Engineer: The site has a single tyrosine, on a helix beside a proline-bearing loop. It belongs to an AlpA family phage regulatory protein from Hyphomicrobiales, possibly one domain of it, and the binder is a nanobody.

Target: MTRLIPYDALASKCINYSKPHLWRLEKAGKFPKRVAIGAGRYGYVEAEIDAYIEGKIAERDGKRVPA

Starting binder: EVQLVESGGGLVQAGDSLRLSCTASGRYFSLYIIAWFRQAPGKEREFVSVIRPSDGSTDYADSVRGRFSISADSAKNTVYLQMNSLKPEDTAVYYCAVGYGFLKSIRDIRDNVFHWGQGTQVTVSS

The two are predicted to dock like this:
Amino acid sequence: MTRLIPYDALASKCINYSKPHLWRLEKAGKFPKRVAIGAGRYGYVEAEIDAYIEGKIAERDGKRVPA
Amino acid sequence: EVQLVESGGGLVQAGDSLRLSCTASGRYFSLYIIAWFRQAPGKEREFVSVIRPSDGSTDYADSVRGRFSISADSAKNTVYLQMNSLKPEDTAVYYCAVGYGFLKSIRDIRDNVFHWGQGTQVTVSS
């Protein structure tokens, strides 16, 4: 089941970018696309945000010395 | 946690075929793009092929176009590289690589890999 989360929920996932910054990242292909949810409000597909976060964790872990 | 496991490498003769597999851990396989790169001894790692499983988009390096074919099985979180008409010049360690599915173009994977596999050796003798 696809779950949408609102922009305000990004902070609880440690994504604290402003809306203009997120729009720039999206246009550059560096962030998941927003979803219009009505009345000028936007959200995101939660799985896409979680995949983005998982990728950031993998980037960090790739900087560690291999065991 | 994202992990990539390559398999299918080996020693073959020129003209032979070989199929590489890359299995990704995690729930988000269909939200990523998966690529193959290779590195011959003493050379820089080079792009080989890429697939975006969500829409089936593919691309290939010119040196392998027409000989290699990339495909995905999203139910198994696995990407395959079918390598036909192998040449000694194809000898390298082949690496699976993953990038975000939201990249503007799948060709942008060349500069936007966020995780690499450990590699599998392919050796083509004449």
């Amino acid at each position: 089941m696809t779950r949408l989360i609102p922009y305000d929920a990004l902070a609880s996932k440690c994504i604290n970018y402003s809306k203009p910054h997120l729009w720039r990242l999206e246009k550059a292909g560096k962030f998941p696309k927003r979803v219009a949810i009505g009345a000028g409000r936007y959200g995101y597909v939660e799985a896409e945000i979680d995949a983005y976060i998982e990728g950031k964790i993998a980037e960090r872990d790739g900087k560690r010395v291999p065991a | 946690e994202v992990q990539l496991v390559e398999s299918g490498g080996g020693l073959v003769q020129a003209g032979d075929s070989l199929r590489l597999s890359c299995t990704a851990s995690g729930r988000y396989f269909s939200l990523y793009i998966i690529a193959w790169f290779r590195q011959a001894p003493g050379k820089e790692r080079e792009f080989v092929s890429v697939i975006r499983p969500s829409d089936g988009s593919t691309d290939y390096a010119d040196s392998v176009r027409g000989r290699f074919s990339i495909s995905a099985d999203s139910a198994k979180n696995t990407v395959y590289l079918q390598m036909n008409s192998l040449k000694p010049e194809d000898t390298a360690v082949y690496y699976c690589a993953v990038g975000y599915g939201f990249l503007k173009s799948i060709r942008d994977i060349r500069d936007n890999v966020f995780h690499w596999g450990q590699g599998t050796q392919v050796t083509v003798s004449s």

How do they meet?

Analyst: Every structure and outcome here is computed rather than measured. Numbering runs sequentially along each chain, without an antibody scheme. The binder's CDR1 lies along the target helix around A47 to E54. CDR3 covers that tyrosine, Y52, the helix onward to E59, and the target's A28 to P32.

Engineer: Briefly: Y28E with F114L, and binding?

Analyst: Predicted to improve it. In CDR1, Y28 rests on the target's A47, D50, A51 and E54, while glutamate finds no lasting partner. In CDR3, F114 covers the target's G55, A58 and E59, and leucine keeps only G55. Meanwhile the binder's R27 settles against target D50 and A51 and forms a salt bridge with E54. That may outweigh the losses, which include two hydrogen bonds to the target backbone, but neither mutation can be credited alone. Both carry forward in the incumbent, the best design so far.

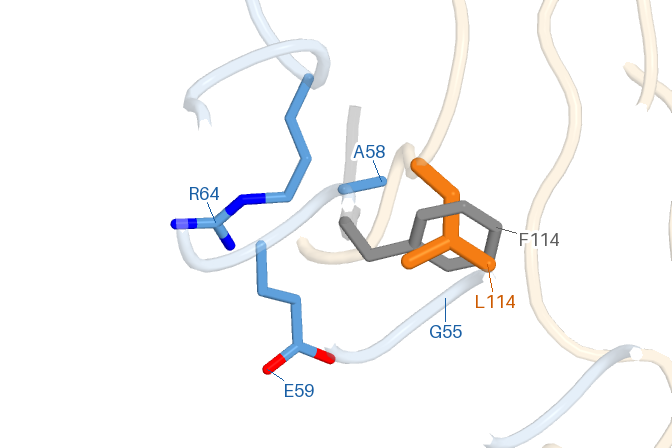
F114L near target G55, A58, E59 and R64, with the old side chain gray, the new one orange and target residues blue. In every panel, a dashed line is a polar contact in that particular model; the description keeps to bonds found in a majority of the models.

Engineer: Is the K104Y design predicted to strengthen or weaken binding?

Analyst: Predicted to weaken it. K104, in CDR3, lies against the target's A28. Tyrosine only grazes target K27, A28 and G29, and the binder's W116 loses contact with target R64. A flexible lysine may suit this helix end better than a rigid ring. The incumbent stays.

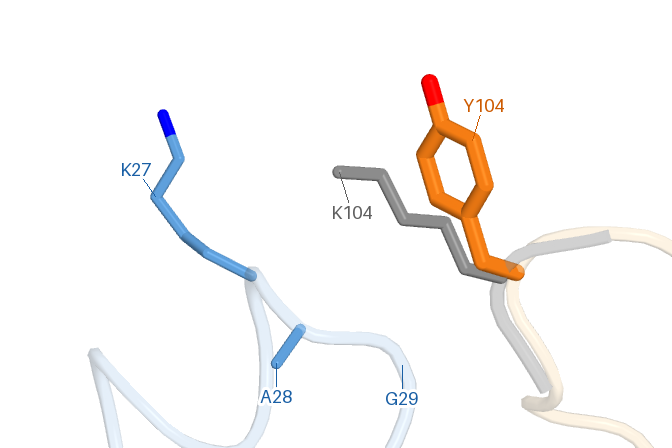
K104Y beside target K27, A28 and G29.

Engineer: Gain, loss or no change from Y100K with V113Q?

Analyst: A large predicted loss. Both are in CDR3. Y100 sits against the target's Y52 and G55 and hydrogen-bonds to E59 and the K56 backbone, whereas V113 just brushes target R64. The design has no reliable pose. Losing the ring is the likelier cause, though the pair leaves that open.

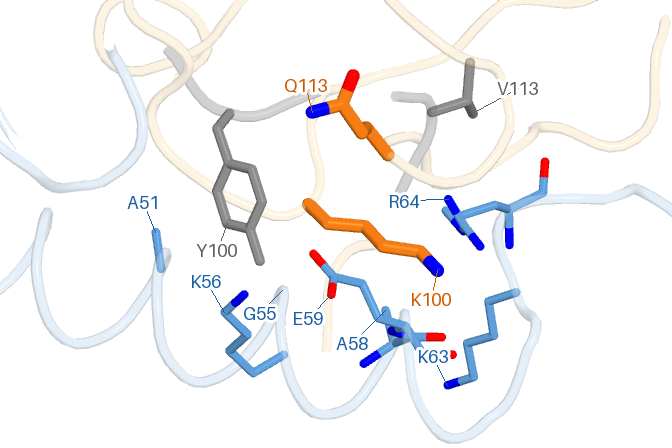
Y100K and V113Q laid onto the incumbent's pose, near target G55, K56, E59 and R64.

Engineer: If F102G went into the binder, would the complex be more or less stable?

Analyst: Much less stable, by prediction. F102, in CDR3, nestles among the target's G29, K30, F31, P32 and Y52, bridging loop and helix. Glycine offers no side chain to fill that space and makes the backbone more flexible. Either could explain why no convincing complex emerges.

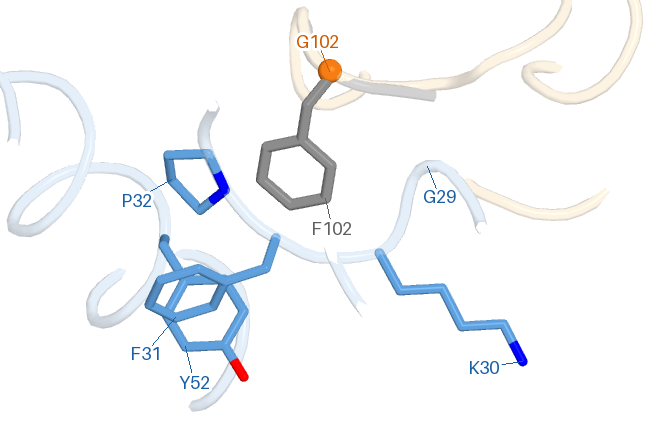
F102G laid onto the incumbent's pose, with target G29 to P32 and Y52.

Engineer: How does Y32R affect the favourability of binding?

Analyst: It goes down sharply in the prediction. The binder's Y32, in CDR1, hydrogen-bonds to the target's E54. Arginine could in principle pair with that glutamate, yet the design cannot be placed with confidence. I infer that tyrosine's shape matters more here than an opposite charge.

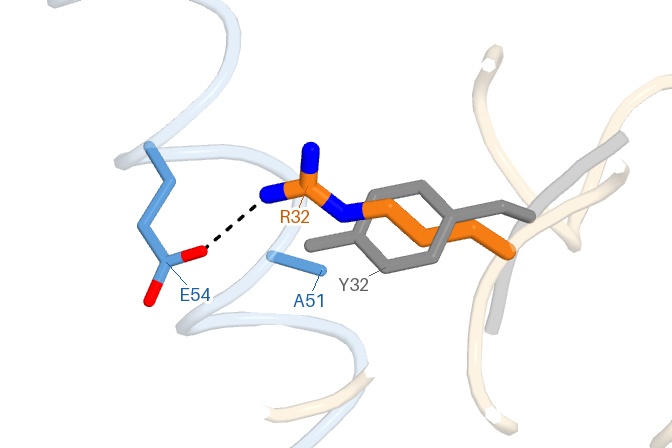
Y32R with target A51 and E54.

Engineer: Thinking about G26M for the binder. Worth it?

Analyst: Probably, yes: a large gain is predicted. G26, in CDR1, has no lasting contact, and methionine only skims the target's E54. The changes lie mostly elsewhere. The binder's V2 now rests on target E54 and A58, and its R27 trades the E54 salt bridge for a backbone hydrogen bond and leaves A51. Binder Y100 loses its bond to target E59. Replacing glycine may reshape the loop, though the contacts don't explain so large a gain. M26 joins the incumbent.

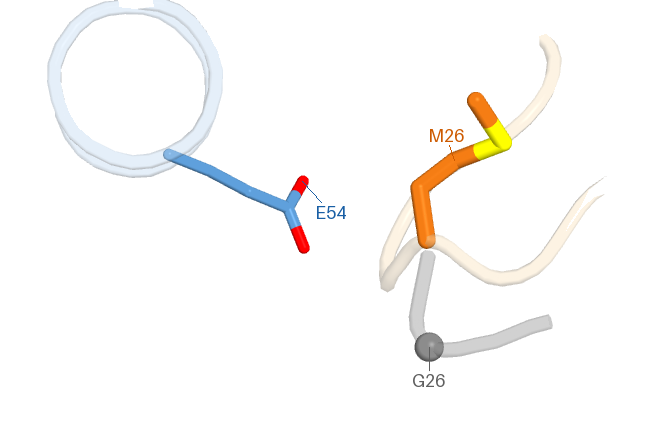
G26M near target E54, with the old binder laid onto the new pose.

Engineer: Briefly: F102D and binding?

Analyst: Predicted to impair it badly, leaving no dependable pose. Aspartate puts a short, charged group where the ring meets the target's G29 to P32 and Y52. Burying a charge is costly, and together with the glycine result this suggests the spot needs nonpolar bulk.

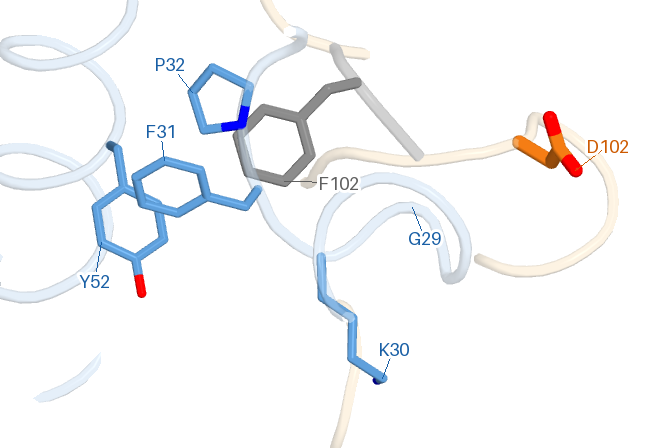
F102D laid onto the incumbent's pose, among target G29 to P32 and Y52.

Engineer: Should M26G with K104D strengthen or weaken binding?

Analyst: Predicted to weaken it greatly, and the binder's placement becomes uncertain. M26G undoes the previous gain, while K104D replaces the lysine lying along the target's A28 and G29. An acid may be unwelcome at the negative end of a helix, but the reversion clouds how much it contributes.

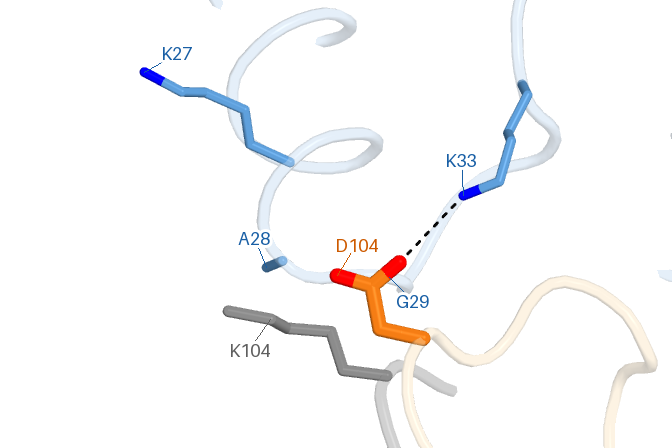
K104D with target K27, A28, G29 and K33.

Engineer: Gain, loss or no change from Y100F with K104G?

Analyst: A large loss is predicted, with no trustworthy pose. In the incumbent, Y100 hydrogen-bonds to the backbone of the target's Y52 and K56. Phenylalanine keeps the ring but lacks the hydroxyl, and glycine removes the side chain touching target A28 and G29. The hydroxyl may matter, but this pair cannot establish it.

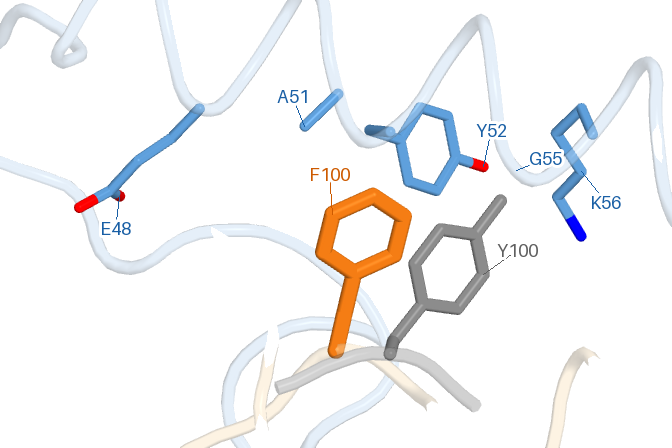
Y100F near target Y52, G55 and K56.

Engineer: With L114A, would the complex be more or less stable?

Analyst: Far less stable, as modelled. The incumbent's L114 covers the target's G55 and E59, and with alanine no clear pose remains. A glycine leaves a helix surface open for a partner's side chain. Leucine and the original phenylalanine both reach it, whereas alanine is probably too short.

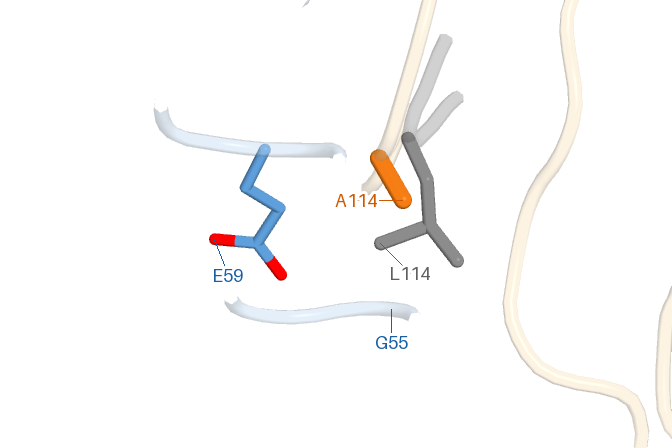
L114A with target G55 and E59.

Engineer: How do Y100V and F102V together affect the favourability of binding?

Analyst: It is predicted to fall steeply, without a credible complex. Both original rings touch the target's Y52, one extending to G55 and the other to the loop around P32. Valines keep the hydrophobicity but presumably lack the reach, and one also gives up tyrosine's hydrogen bonds. Their shares can't be separated.

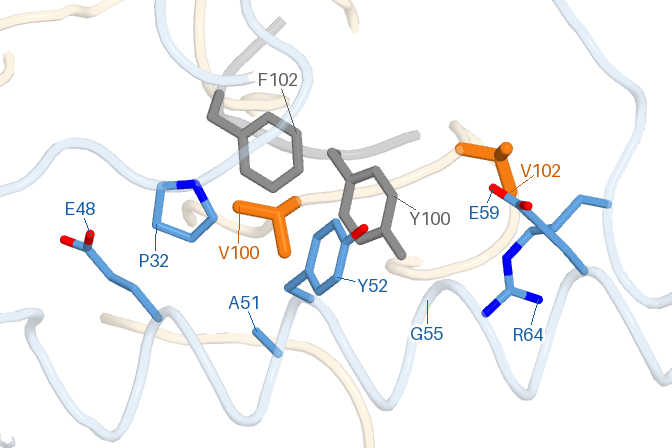
Y100V and F102V near target P32, Y52 and G55.

Engineer: Thinking about Y100S. Worth it?

Analyst: Probably not; binding is predicted to fall a long way. Serine has a hydroxyl but makes no lasting contact, so the packing on target Y52 and G55 and the bonds to the helix backbone disappear. The binder's F102 also slips off target G29 and K30, although its L103 gains a backbone hydrogen bond with G29. A hydroxyl seems useful only with a ring to carry it into place.

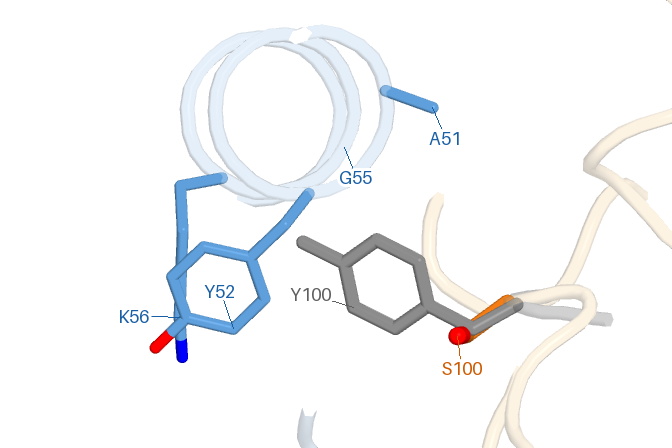
Y100S with target A51, Y52, G55 and K56.

Engineer: Briefly: L31Y with Y32F, and binding?

Analyst: Predicted to impair it. In CDR1, tyrosine touches the same target residues as L31: A47, E48 and A51. Phenylalanine lies against target A51, E54 and G55, but loses the hydrogen bonds the incumbent's Y32 makes to E54 and the A51 backbone. The binder's E28 also nears target D50, a like charge, and its V2 leaves E54. Lost bonds and repulsion could both contribute, and neither mutation is isolated.

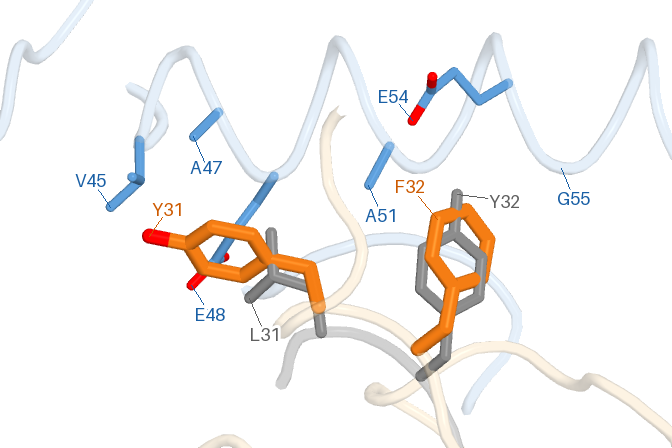
L31Y and Y32F along target A47, E48, A51, E54 and G55.

Engineer: Is L31H predicted to strengthen or weaken binding?

Analyst: Predicted to weaken it. Histidine keeps leucine's neighbours, the target's A47, E48 and A51, while the binder's K104 loses target G29. The contacts explain little, but a polar ring may suit two alanine methyl groups less well than leucine does.

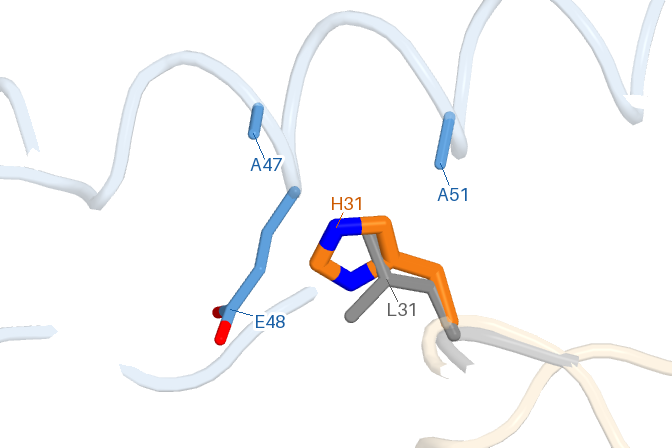
L31H against target A47, E48 and A51.

Engineer: Gain, loss or no change from Y100I?

Analyst: A large computed loss, with no settled pose. Isoleucine supplies nonpolar bulk, but neither a flat face for the target's G55 nor a hydroxyl for the backbone of Y52 and K56. Taken with serine, this suggests the position needs both features of tyrosine.

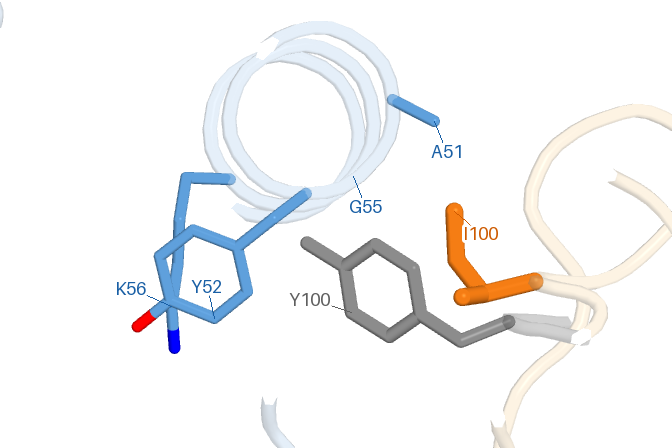
Y100I near target A51, Y52, G55 and K56.

Engineer: If Y32N and N112Q went in, would the complex be more or less stable?

Analyst: Predicted to be much less stable, and the pose is unresolved. Asparagine can hydrogen-bond, but is probably too short to copy Y32, which rests on the target's A51 and bonds to E54. N112, in CDR3, only grazes target K30. I suspect the tyrosine's removal, without being able to clear the glutamine.

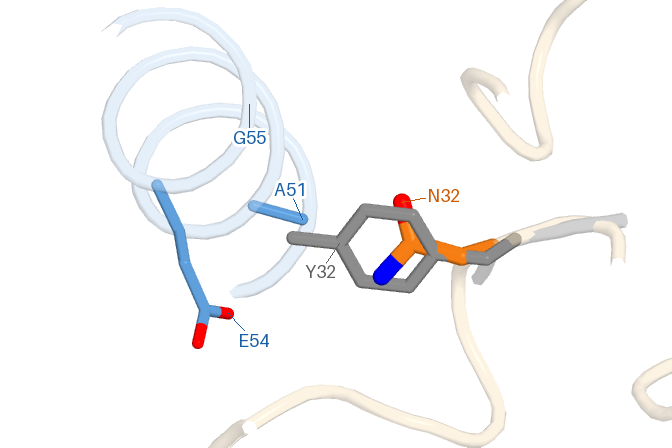
Y32N with target A51, E54 and G55.

Engineer: What does L31I do to the favourability of binding?

Analyst: It drops sharply in the prediction. Leucine fits against the target's A47, E48 and A51, yet its isomer yields no reliable complex. Isoleucine branches closer to the backbone, which may disturb the fit or the CDR1 conformation. Tyrosine and histidine, which keep those contacts, lack that early branch.

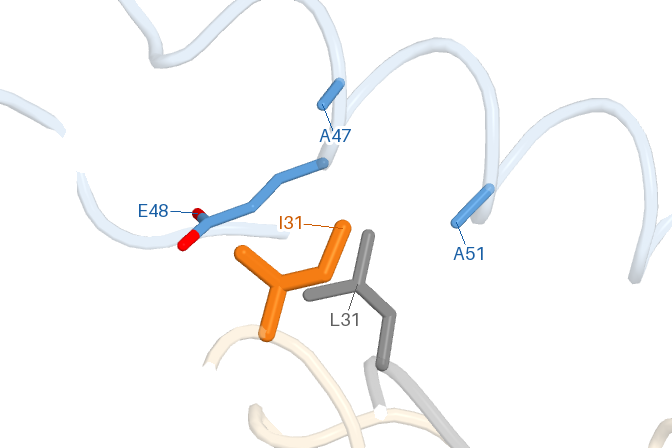
L31I beside target A47, E48 and A51.

Engineer: Thinking about Y32D with L103R. Worth it?

Analyst: Probably not; a large fall is predicted, with no assured pose. Aspartate removes the ring from the target's A51 and would put an acid near E54. L103, in CDR3, hardly touches target G29, and arginine would add positive charge near K30. Either could hurt.

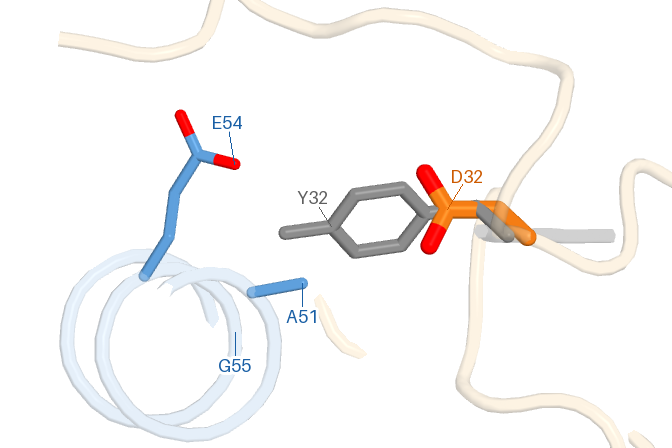
Y32D laid onto the incumbent's pose, near target A51, E54 and G55.

Engineer: Which design comes out best overall?

Analyst: The one carrying G26M, Y28E and F114L. It is predicted to bind far better than the start, with moderate confidence in the modelled interface.

Final binder: EVQLVESGGGLVQAGDSLRLSCTASMREFSLYIIAWFRQAPGKEREFVSVIRPSDGSTDYADSVRGRFSISADSAKNTVYLQMNSLKPEDTAVYYCAVGYGFLKSIRDIRDNVLHWGQGTQVTVSS

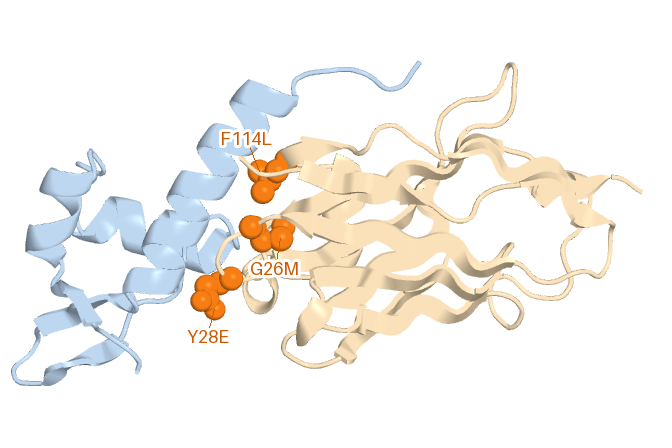
The whole final complex, with the target pale blue, the binder pale orange and side chains that differ from the start as orange spheres.

Engineer: So what does this target want from a binder?

Analyst: The predictions favor two CDR3 rings beside the target's Y52: tyrosine at binder position 100, lying over G55 and bonding to the helix backbone, and phenylalanine at 102, filling the space by the target's G29 to P32. Along the helix they favor leucine at binder position 31 against A47 and A51, tyrosine at 32 bonding to E54, and a side chain with leucine's reach at 114 over G55. At the binder's edges, they prefer methionine to glycine at 26, perhaps for loop shape, and lysine to tyrosine at 104.

They argue against shrinking the side chains at 100, 102 or 114, putting charges in place of the rings at 32 or 102, and using histidine or isoleucine at 31. Much of this surface is alanine, glycine and exposed backbone, so close fit and well-placed hydrogen bonds appear to count for more than added charge.